The target is a bacterial DUF1330 domain-containing protein.

Target sequence: MNGLLSMTETKKGYLIILFQSINNMEKFEAYRQLAAPVLENCGARFLTRGMPEKTYEHGQSERVVLLEFDSVAAAISLYESPAYQESLKALGDGAVRDVRIVAGY

Starting nanobody, numbered sequentially along the chain: QVQLQESGGGLVQAGGSLRLSCAASGTEFPIYNMGWYRQAPGKEREFVATINNRGKTAYADSVKGRFTISRDNAKNTVYLQMNSLKPEDTAVYYCAVFDLTPTGKLYWGQGTQVTVSS

The predicted pose of the binder on its target:
Amino acid sequence: MNGLLSMTETKKGYLIILFQSINNMEKFEAYRQLAAPVLENCGARFLTRGMPEKTYEHGQSERVVLLEFDSVAAAISLYESPAYQESLKALGDGAVRDVRIVAGY
Amino acid sequence: QVQLQESGGGLVQAGGSLRLSCAASGTEFPIYNMGWYRQAPGKEREFVATINNRGKTAYADSVKGRFTISRDNAKNTVYLQMNSLKPEDTAVYYCAVFDLTPTGKLYWGQGTQVTVSS
């Protein structure tokens, strides 16, 4: 049963945005205004968007965003889209982020 | 309506210190980030420092090592300790707060003048 279901399911893609610093709130707001509609209209689901409740080891006390996509390809397509890239130009040096895309099971 | 009240500006000789304060009131949302910006005559407003609600800070390169931002979450108040002041620090200093909710925005104070004489 599990093997058959696994063969018919598409693995999800996860876009993980770990902020290391928000260096300029004005640039971050400009990014948000451009990026929010792109992220909200791309078919992804926000799984978390906020501040850590707890941090360990090298964990940063900074904003975390986790988005679930129907596939890794969809997550990559969103990040590389002209609209999202325009939002990154507005962000500029306003934040430092560790951004990763990984497959789900 | 969010209101920001800055205080602590003034005239000081080069090498001196000032401490700015900014209290936020009228908010119905948590304030996650607070910060300071400045605008010198004839220049664009520039970032100075920011602090999140967990105490993580960031500074402009021009002020690192001289300025220290801190906050008191119980009072919704942010502070800027400015040491080793230089004439180029002369500006109107603006308090800013940012609500990180999906509908939140950046709110600005009225500004306080800092003048550093040589």

None of these binders has been made or tested, so every structure and binding effect is a prediction.

## Round 1: P102G

In the binder's CDR3 loop, the backbone of P102 hydrogen-bonds to target R32. What happens to predicted binding if we go with P102G?

Result: It improves, and this becomes the working design. G102 forms backbone hydrogen bonds with target R49 and R63, while binder N33 and L100 pick up target I22. Glycine's flexibility probably lets the loop settle where rigid proline cannot.

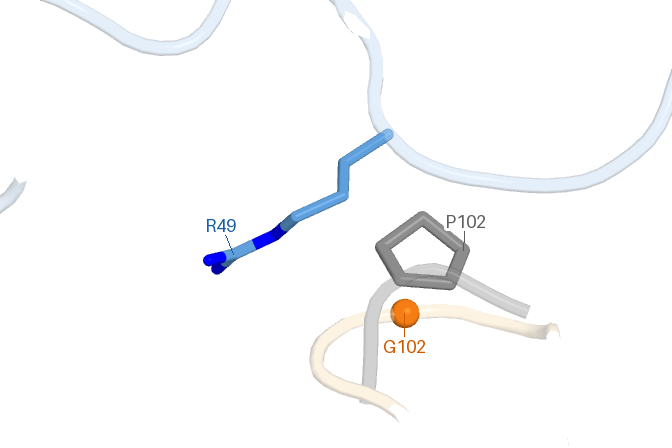
P102G near target R49, with the old binder overlaid on the new pose; old side chains are gray, new ones orange and target residues blue. The close-ups each come from a single predicted structure, whose polar contacts are dashed; the discussion ignores those that don't recur across predictions.

## Round 2: F98I+L106M

In CDR3, F98 lies against target M25, F28, E29 and R32, and L106 against M25 and E29. What's the predicted outcome of F98I+L106M?

Result: An improvement, and both mutations are kept. I98 touches just target M25 and F28, while M106 adds E26 and a backbone hydrogen bond to E29. A compact side chain paired with a flexible one may fit this helix better.

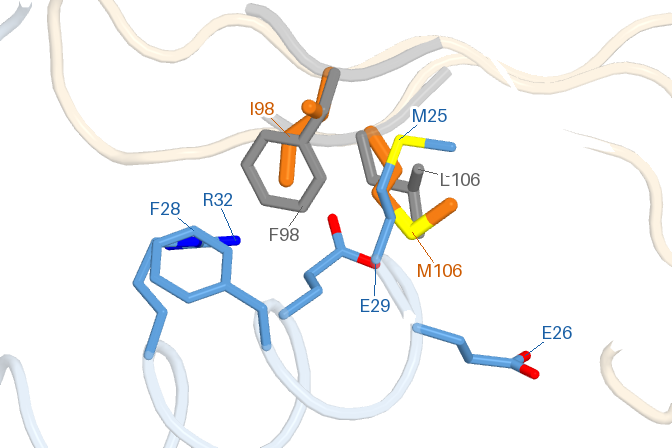
F98I+L106M with target M25, E26, F28, E29 and R32.

## Round 3: A96S+T103N

CDR3's A96 grazes target M25, and the T103 backbone hydrogen-bonds to target R32. How would you characterise the effect of A96S+T103N?

Result: Neutral: predicted binding is about the same, and neither is adopted. S96 remains peripheral. N103 adds a hydrogen bond to target R32, perhaps worth little because water competes for the same groups.

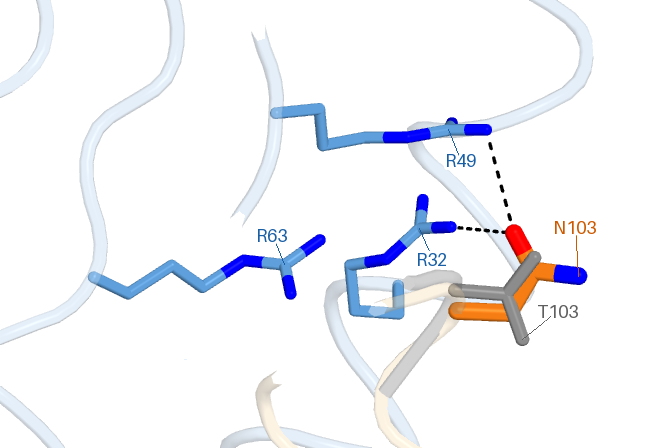
T103N with target R32, R49 and R63.

## Round 4: Y32S+T50I

Y32 in CDR1 rests on target M51, and T50 in CDR2 on target N23. How would binding shift if the binder took on Y32S+T50I?

Result: It is predicted to weaken, so the working design stands. S32 makes no lasting contact, I50 moves to target M25, and framework F47 loses target N23 and N24. Either serine's short reach or isoleucine's bulk could be responsible.

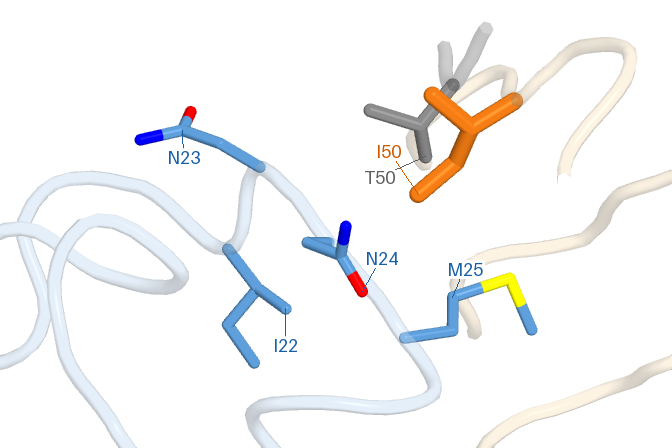
T50I with target I22, N23, N24 and M25.

## Round 5: I98V+M106F

Binder I98 contacts target M25 and F28, while M106 spans target M25, E26 and E29. Does I98V+M106F weaken or strengthen modelled binding?

Result: It weakens it, and the pair is dropped. V98 keeps the same partners, but F106 loses target E26 and the hydrogen bond to E29. Framework R45 also loses its salt bridge to E26. A rigid ring may fit poorly here, or valine may fill too little space.

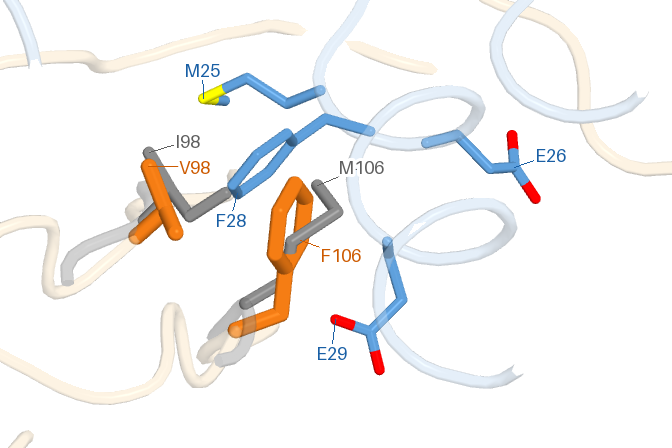
I98V+M106F with target M25, E26, F28 and E29.

## Round 6: G35P+R54Y

G35 in CDR1 only brushes target M25, as R54 in CDR2 does target S61. What happens if we go with G35P+R54Y?

Result: Predicted binding gets much weaker, and both are discarded. No reliable pose emerges, so contacts cannot explain the loss. One possibility is that proline distorts the binder strand carrying position 35.

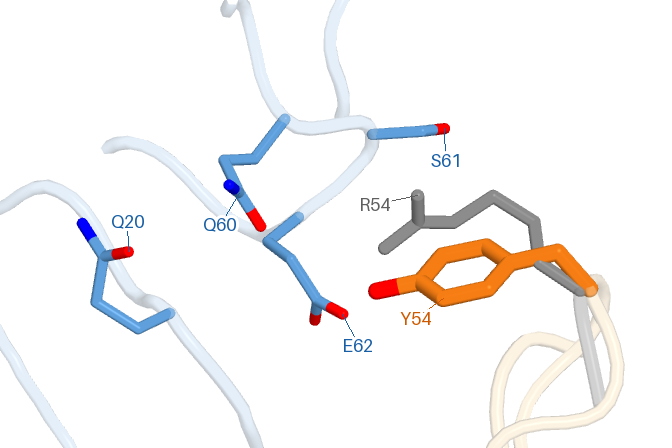
R54Y, overlaid on the earlier design's pose, with target Q20, Q60, S61 and E62.

## Round 7: G102P

The backbone of binder G102 hydrogen-bonds to target R63. What's the predicted outcome of G102P, which restores the starting residue?

Result: A large reduction, so glycine stays. P102 bonds to target R49 instead, and binder N33 loses its hydrogen bond to target I22. As in round 1, proline's constrained backbone seems to disturb the fit beyond its own position.

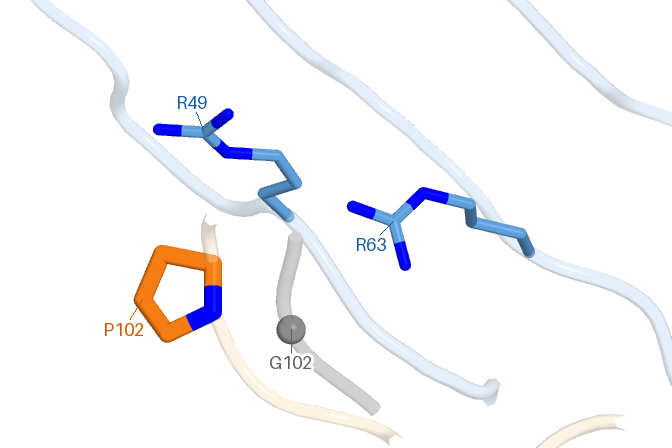
G102P with target R49 and R63.

## Round 8: K56L

In CDR2, K56 leans on target S21. How would you characterise the effect of K56L?

Result: Neutral: modelled binding is roughly unaltered, and lysine stays. L56 touches the same serine, suggesting that this contact does not need a positive charge.

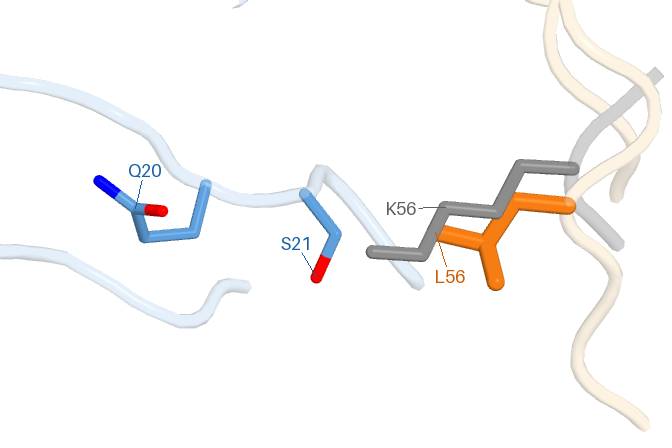
K56L with target Q20 and S21.

## Round 9: L100V+T101Y

CDR3's L100 nestles against target I22, F28 and M51, and its backbone bonds to R63. Its neighbour T101 skims target R49 and G50. How would binding shift with L100V+T101Y?

Result: It is expected to weaken sharply, and neither is kept. There is no dependable pose to inspect. Valine may be too short for this hydrophobic patch, or tyrosine too large beside it.

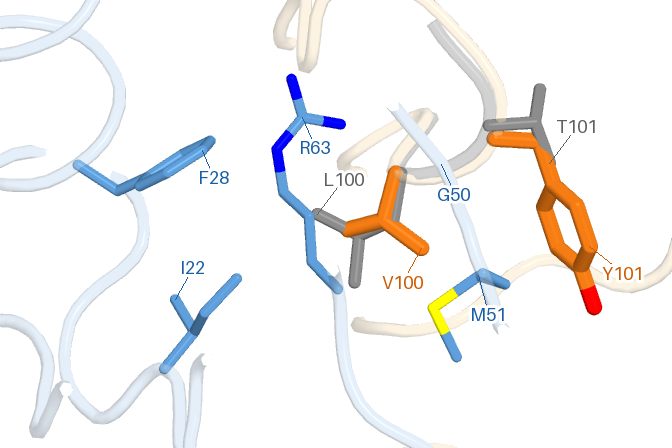
L100V+T101Y with target I22, F28, G50, M51 and R63.

## Round 10: T50S+T103D

Binder T50 touches target N23, and the T103 backbone bonds to target R32. Does T50S+T103D weaken or strengthen predicted binding?

Result: It strengthens it greatly, and both join the working design. S50 lies against target M25 and hydrogen-bonds to its backbone. Binder N52 gains a bond to target I22, while framework Y37 loses its bonds to N24, M25 and E26.

D103 only lightly touches target R32, R49 and R63. Its negative charge may complement these arginines, and the smaller serine may allow a closer approach, but their contributions cannot be separated.

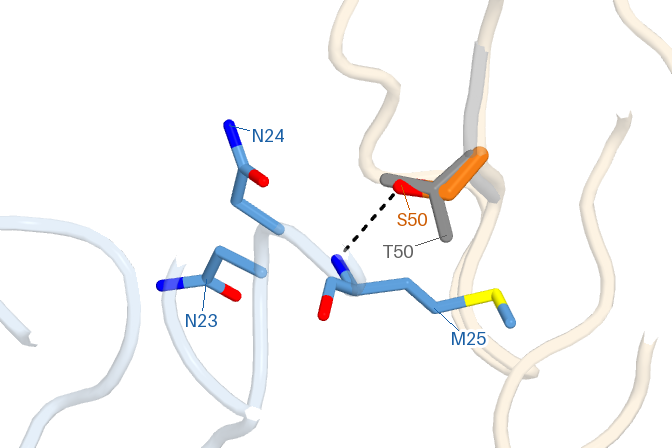
T50S with target N23, N24 and M25, the old binder overlaid on the new pose.

## Round 11: A58L+D103G

CDR2's A58 sits against target N24, and D103 lies near the three target arginines. What happens if we go with A58L+D103G?

Result: Predicted binding falls steeply, so both are rejected. L58 touches target N23, G103 stays near the arginines, and binder S50 loses its bond to target M25. Crowding by leucine or the missing negative charge could each account for this.

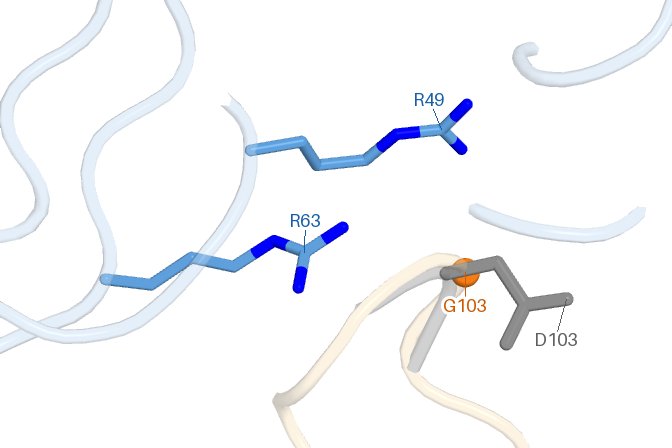
D103G with target R49 and R63.

## Round 12: Y32F+N33H

In CDR1, Y32 now has no stable contact, while N33 touches target I22 and hydrogen-bonds to its backbone. What's the predicted outcome of Y32F+N33H?

Result: A large reduction, leaving the working design unchanged. F32 reaches target M51 and H33 touches I22 and M25, but the bond to I22 disappears. The added packing may not make up for it.

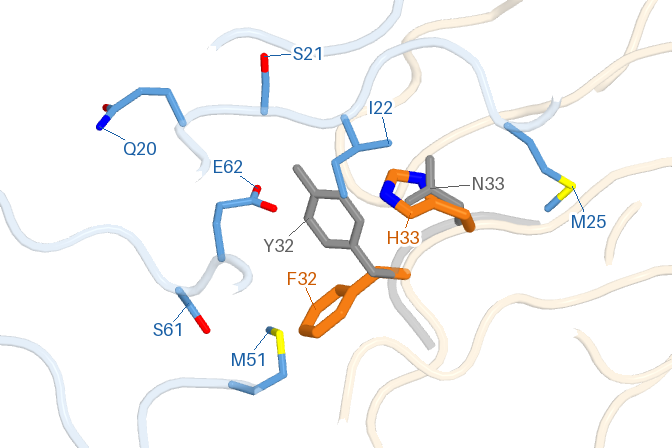
Y32F+N33H with target Q20, S21, I22, M25, M51, S61 and E62.

## Round 13: Y32N

Binder Y32 still has no regular partner on the target. How would you characterise the effect of Y32N alone?

Result: Favourable: predicted binding improves, and the mutation is carried forward. N32 hydrogen-bonds to target E62, and framework Y37 gains contact with M25. Asparagine's amide probably supplies a well-placed donor for the glutamate.

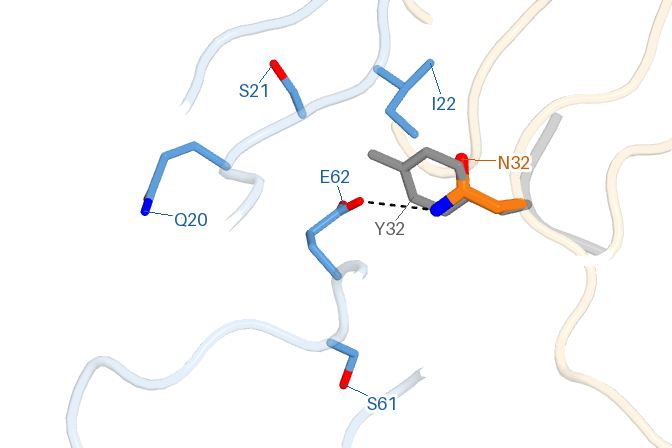
Y32N with target Q20, S21, I22, S61 and E62.

## Round 14: G35S+G102R

Binder G35 is at the fringe of target M25, and G102 makes backbone bonds with target R49 and R63. How would binding shift with G35S+G102R?

Result: It is predicted to weaken, so both glycines remain. S35 finds no steady partner, and R102 keeps the bond to target R63 but loses R49. Arginine may be unwelcome among like charges, though the serine could also contribute.

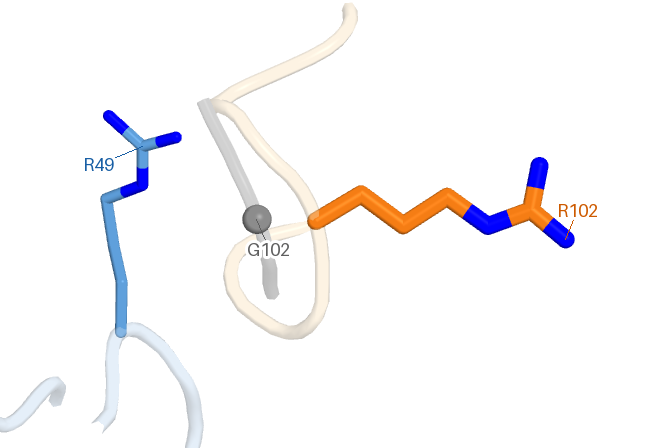
G102R with target R49.

## Round 15: N32R

Binder N32 hydrogen-bonds to target E62. Does N32R weaken or strengthen modelled binding?

Result: Neither; it holds about steady, and asparagine stays. The new arginine gives up target E62 but bonds to S61 and rests on M51, apparently an even trade.

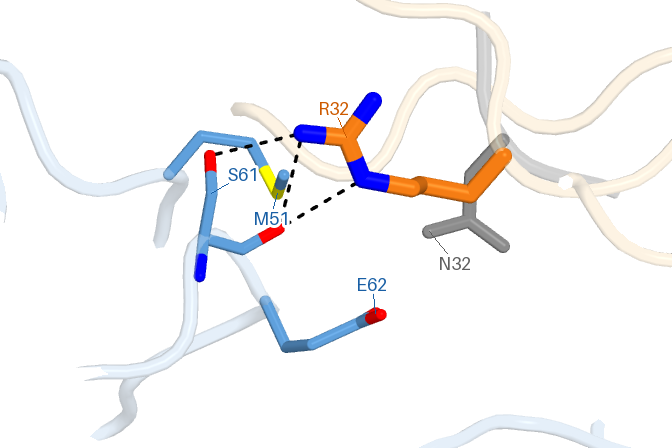
N32R with target M51, S61 and E62.

## Round 16: N33E+I98L

Binder N33 bonds to the backbone of target I22, and I98 contacts target M25 and F28. What happens if we go with N33E+I98L?

Result: Predicted binding gets much weaker, and neither is retained. L98 adds target I22, while E33 shifts to N24 and the M25 backbone. Binder N32 and S50 both lose their hydrogen bonds. Glutamate, unable to donate a bond as asparagine does, may upset this network, although leucine's role is unresolved.

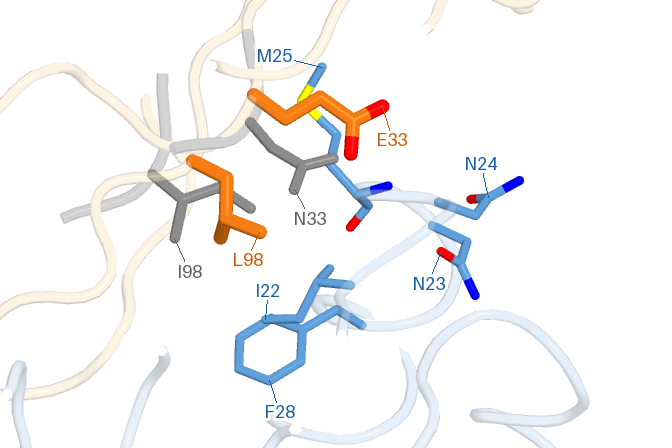
N33E+I98L with target I22, N23, N24, M25 and F28.

## Round 17: R54T+G104Y

CDR2's R54 now hydrogen-bonds to target Q20 and Q60 and forms a salt bridge with E62. In CDR3, the G104 backbone bonds to target R32. What's the predicted outcome of R54T+G104Y?

Result: A reduction, so the pair is set aside. Y104 lies along target F28, E29 and R32, and binder D103 gains a salt bridge to R32. T54, however, makes no lasting contact, and losing arginine's network plausibly outweighs those gains.

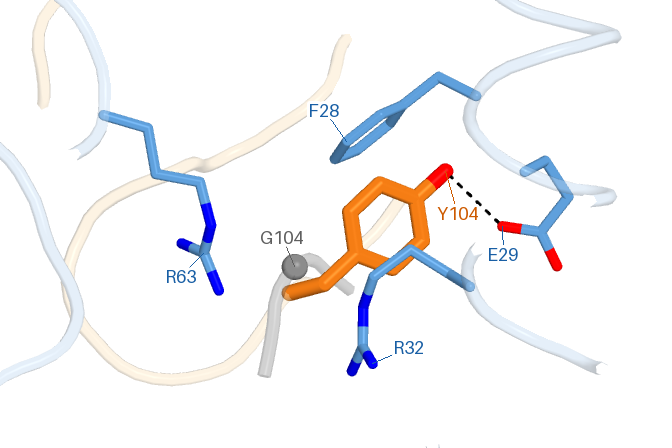
G104Y with target F28, E29, R32 and R63.

## What the target wants

The best design is the working design from round 13, carrying Y32N+T50S+F98I+P102G+T103D+L106M. It has a confidently modelled interface and is predicted to bind far better than the start.

Final sequence: QVQLQESGGGLVQAGGSLRLSCAASGTEFPINNMGWYRQAPGKEREFVASINNRGKTAYADSVKGRFTISRDNAKNTVYLQMNSLKPEDTAVYYCAVIDLTGDGKMYWGQGTQVTVSS

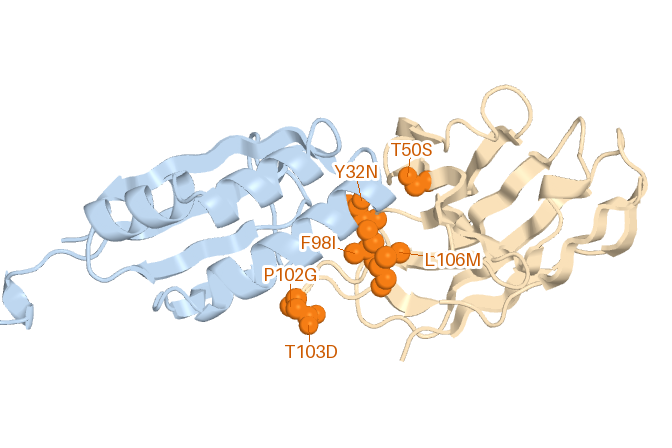
The whole final complex, with the target pale blue, the binder pale orange and side chains that differ from the start as orange spheres.

The predictions favour aliphatic CDR3 side chains, I98, L100 and M106, over the hydrophobic surface formed by target I22, M25, F28 and M51. Beside it, they favour small polar binder residues that bond to the target's backbone: N33 and N52 to I22, and S50 to M25. Around target S61 and E62, hydrogen-bond donors do well, with asparagine or arginine at binder position 32 and arginine at 54. Facing target R32, R49 and R63, the preferred loop has a flexible G102 followed by an acidic D103.

The clearest thing to avoid is proline at binder position 102. Replacing N33, G35, R54 or L100, or adding bulk at 50, 58 or 101, also accompanies weaker predicted binding, though always alongside a second mutation.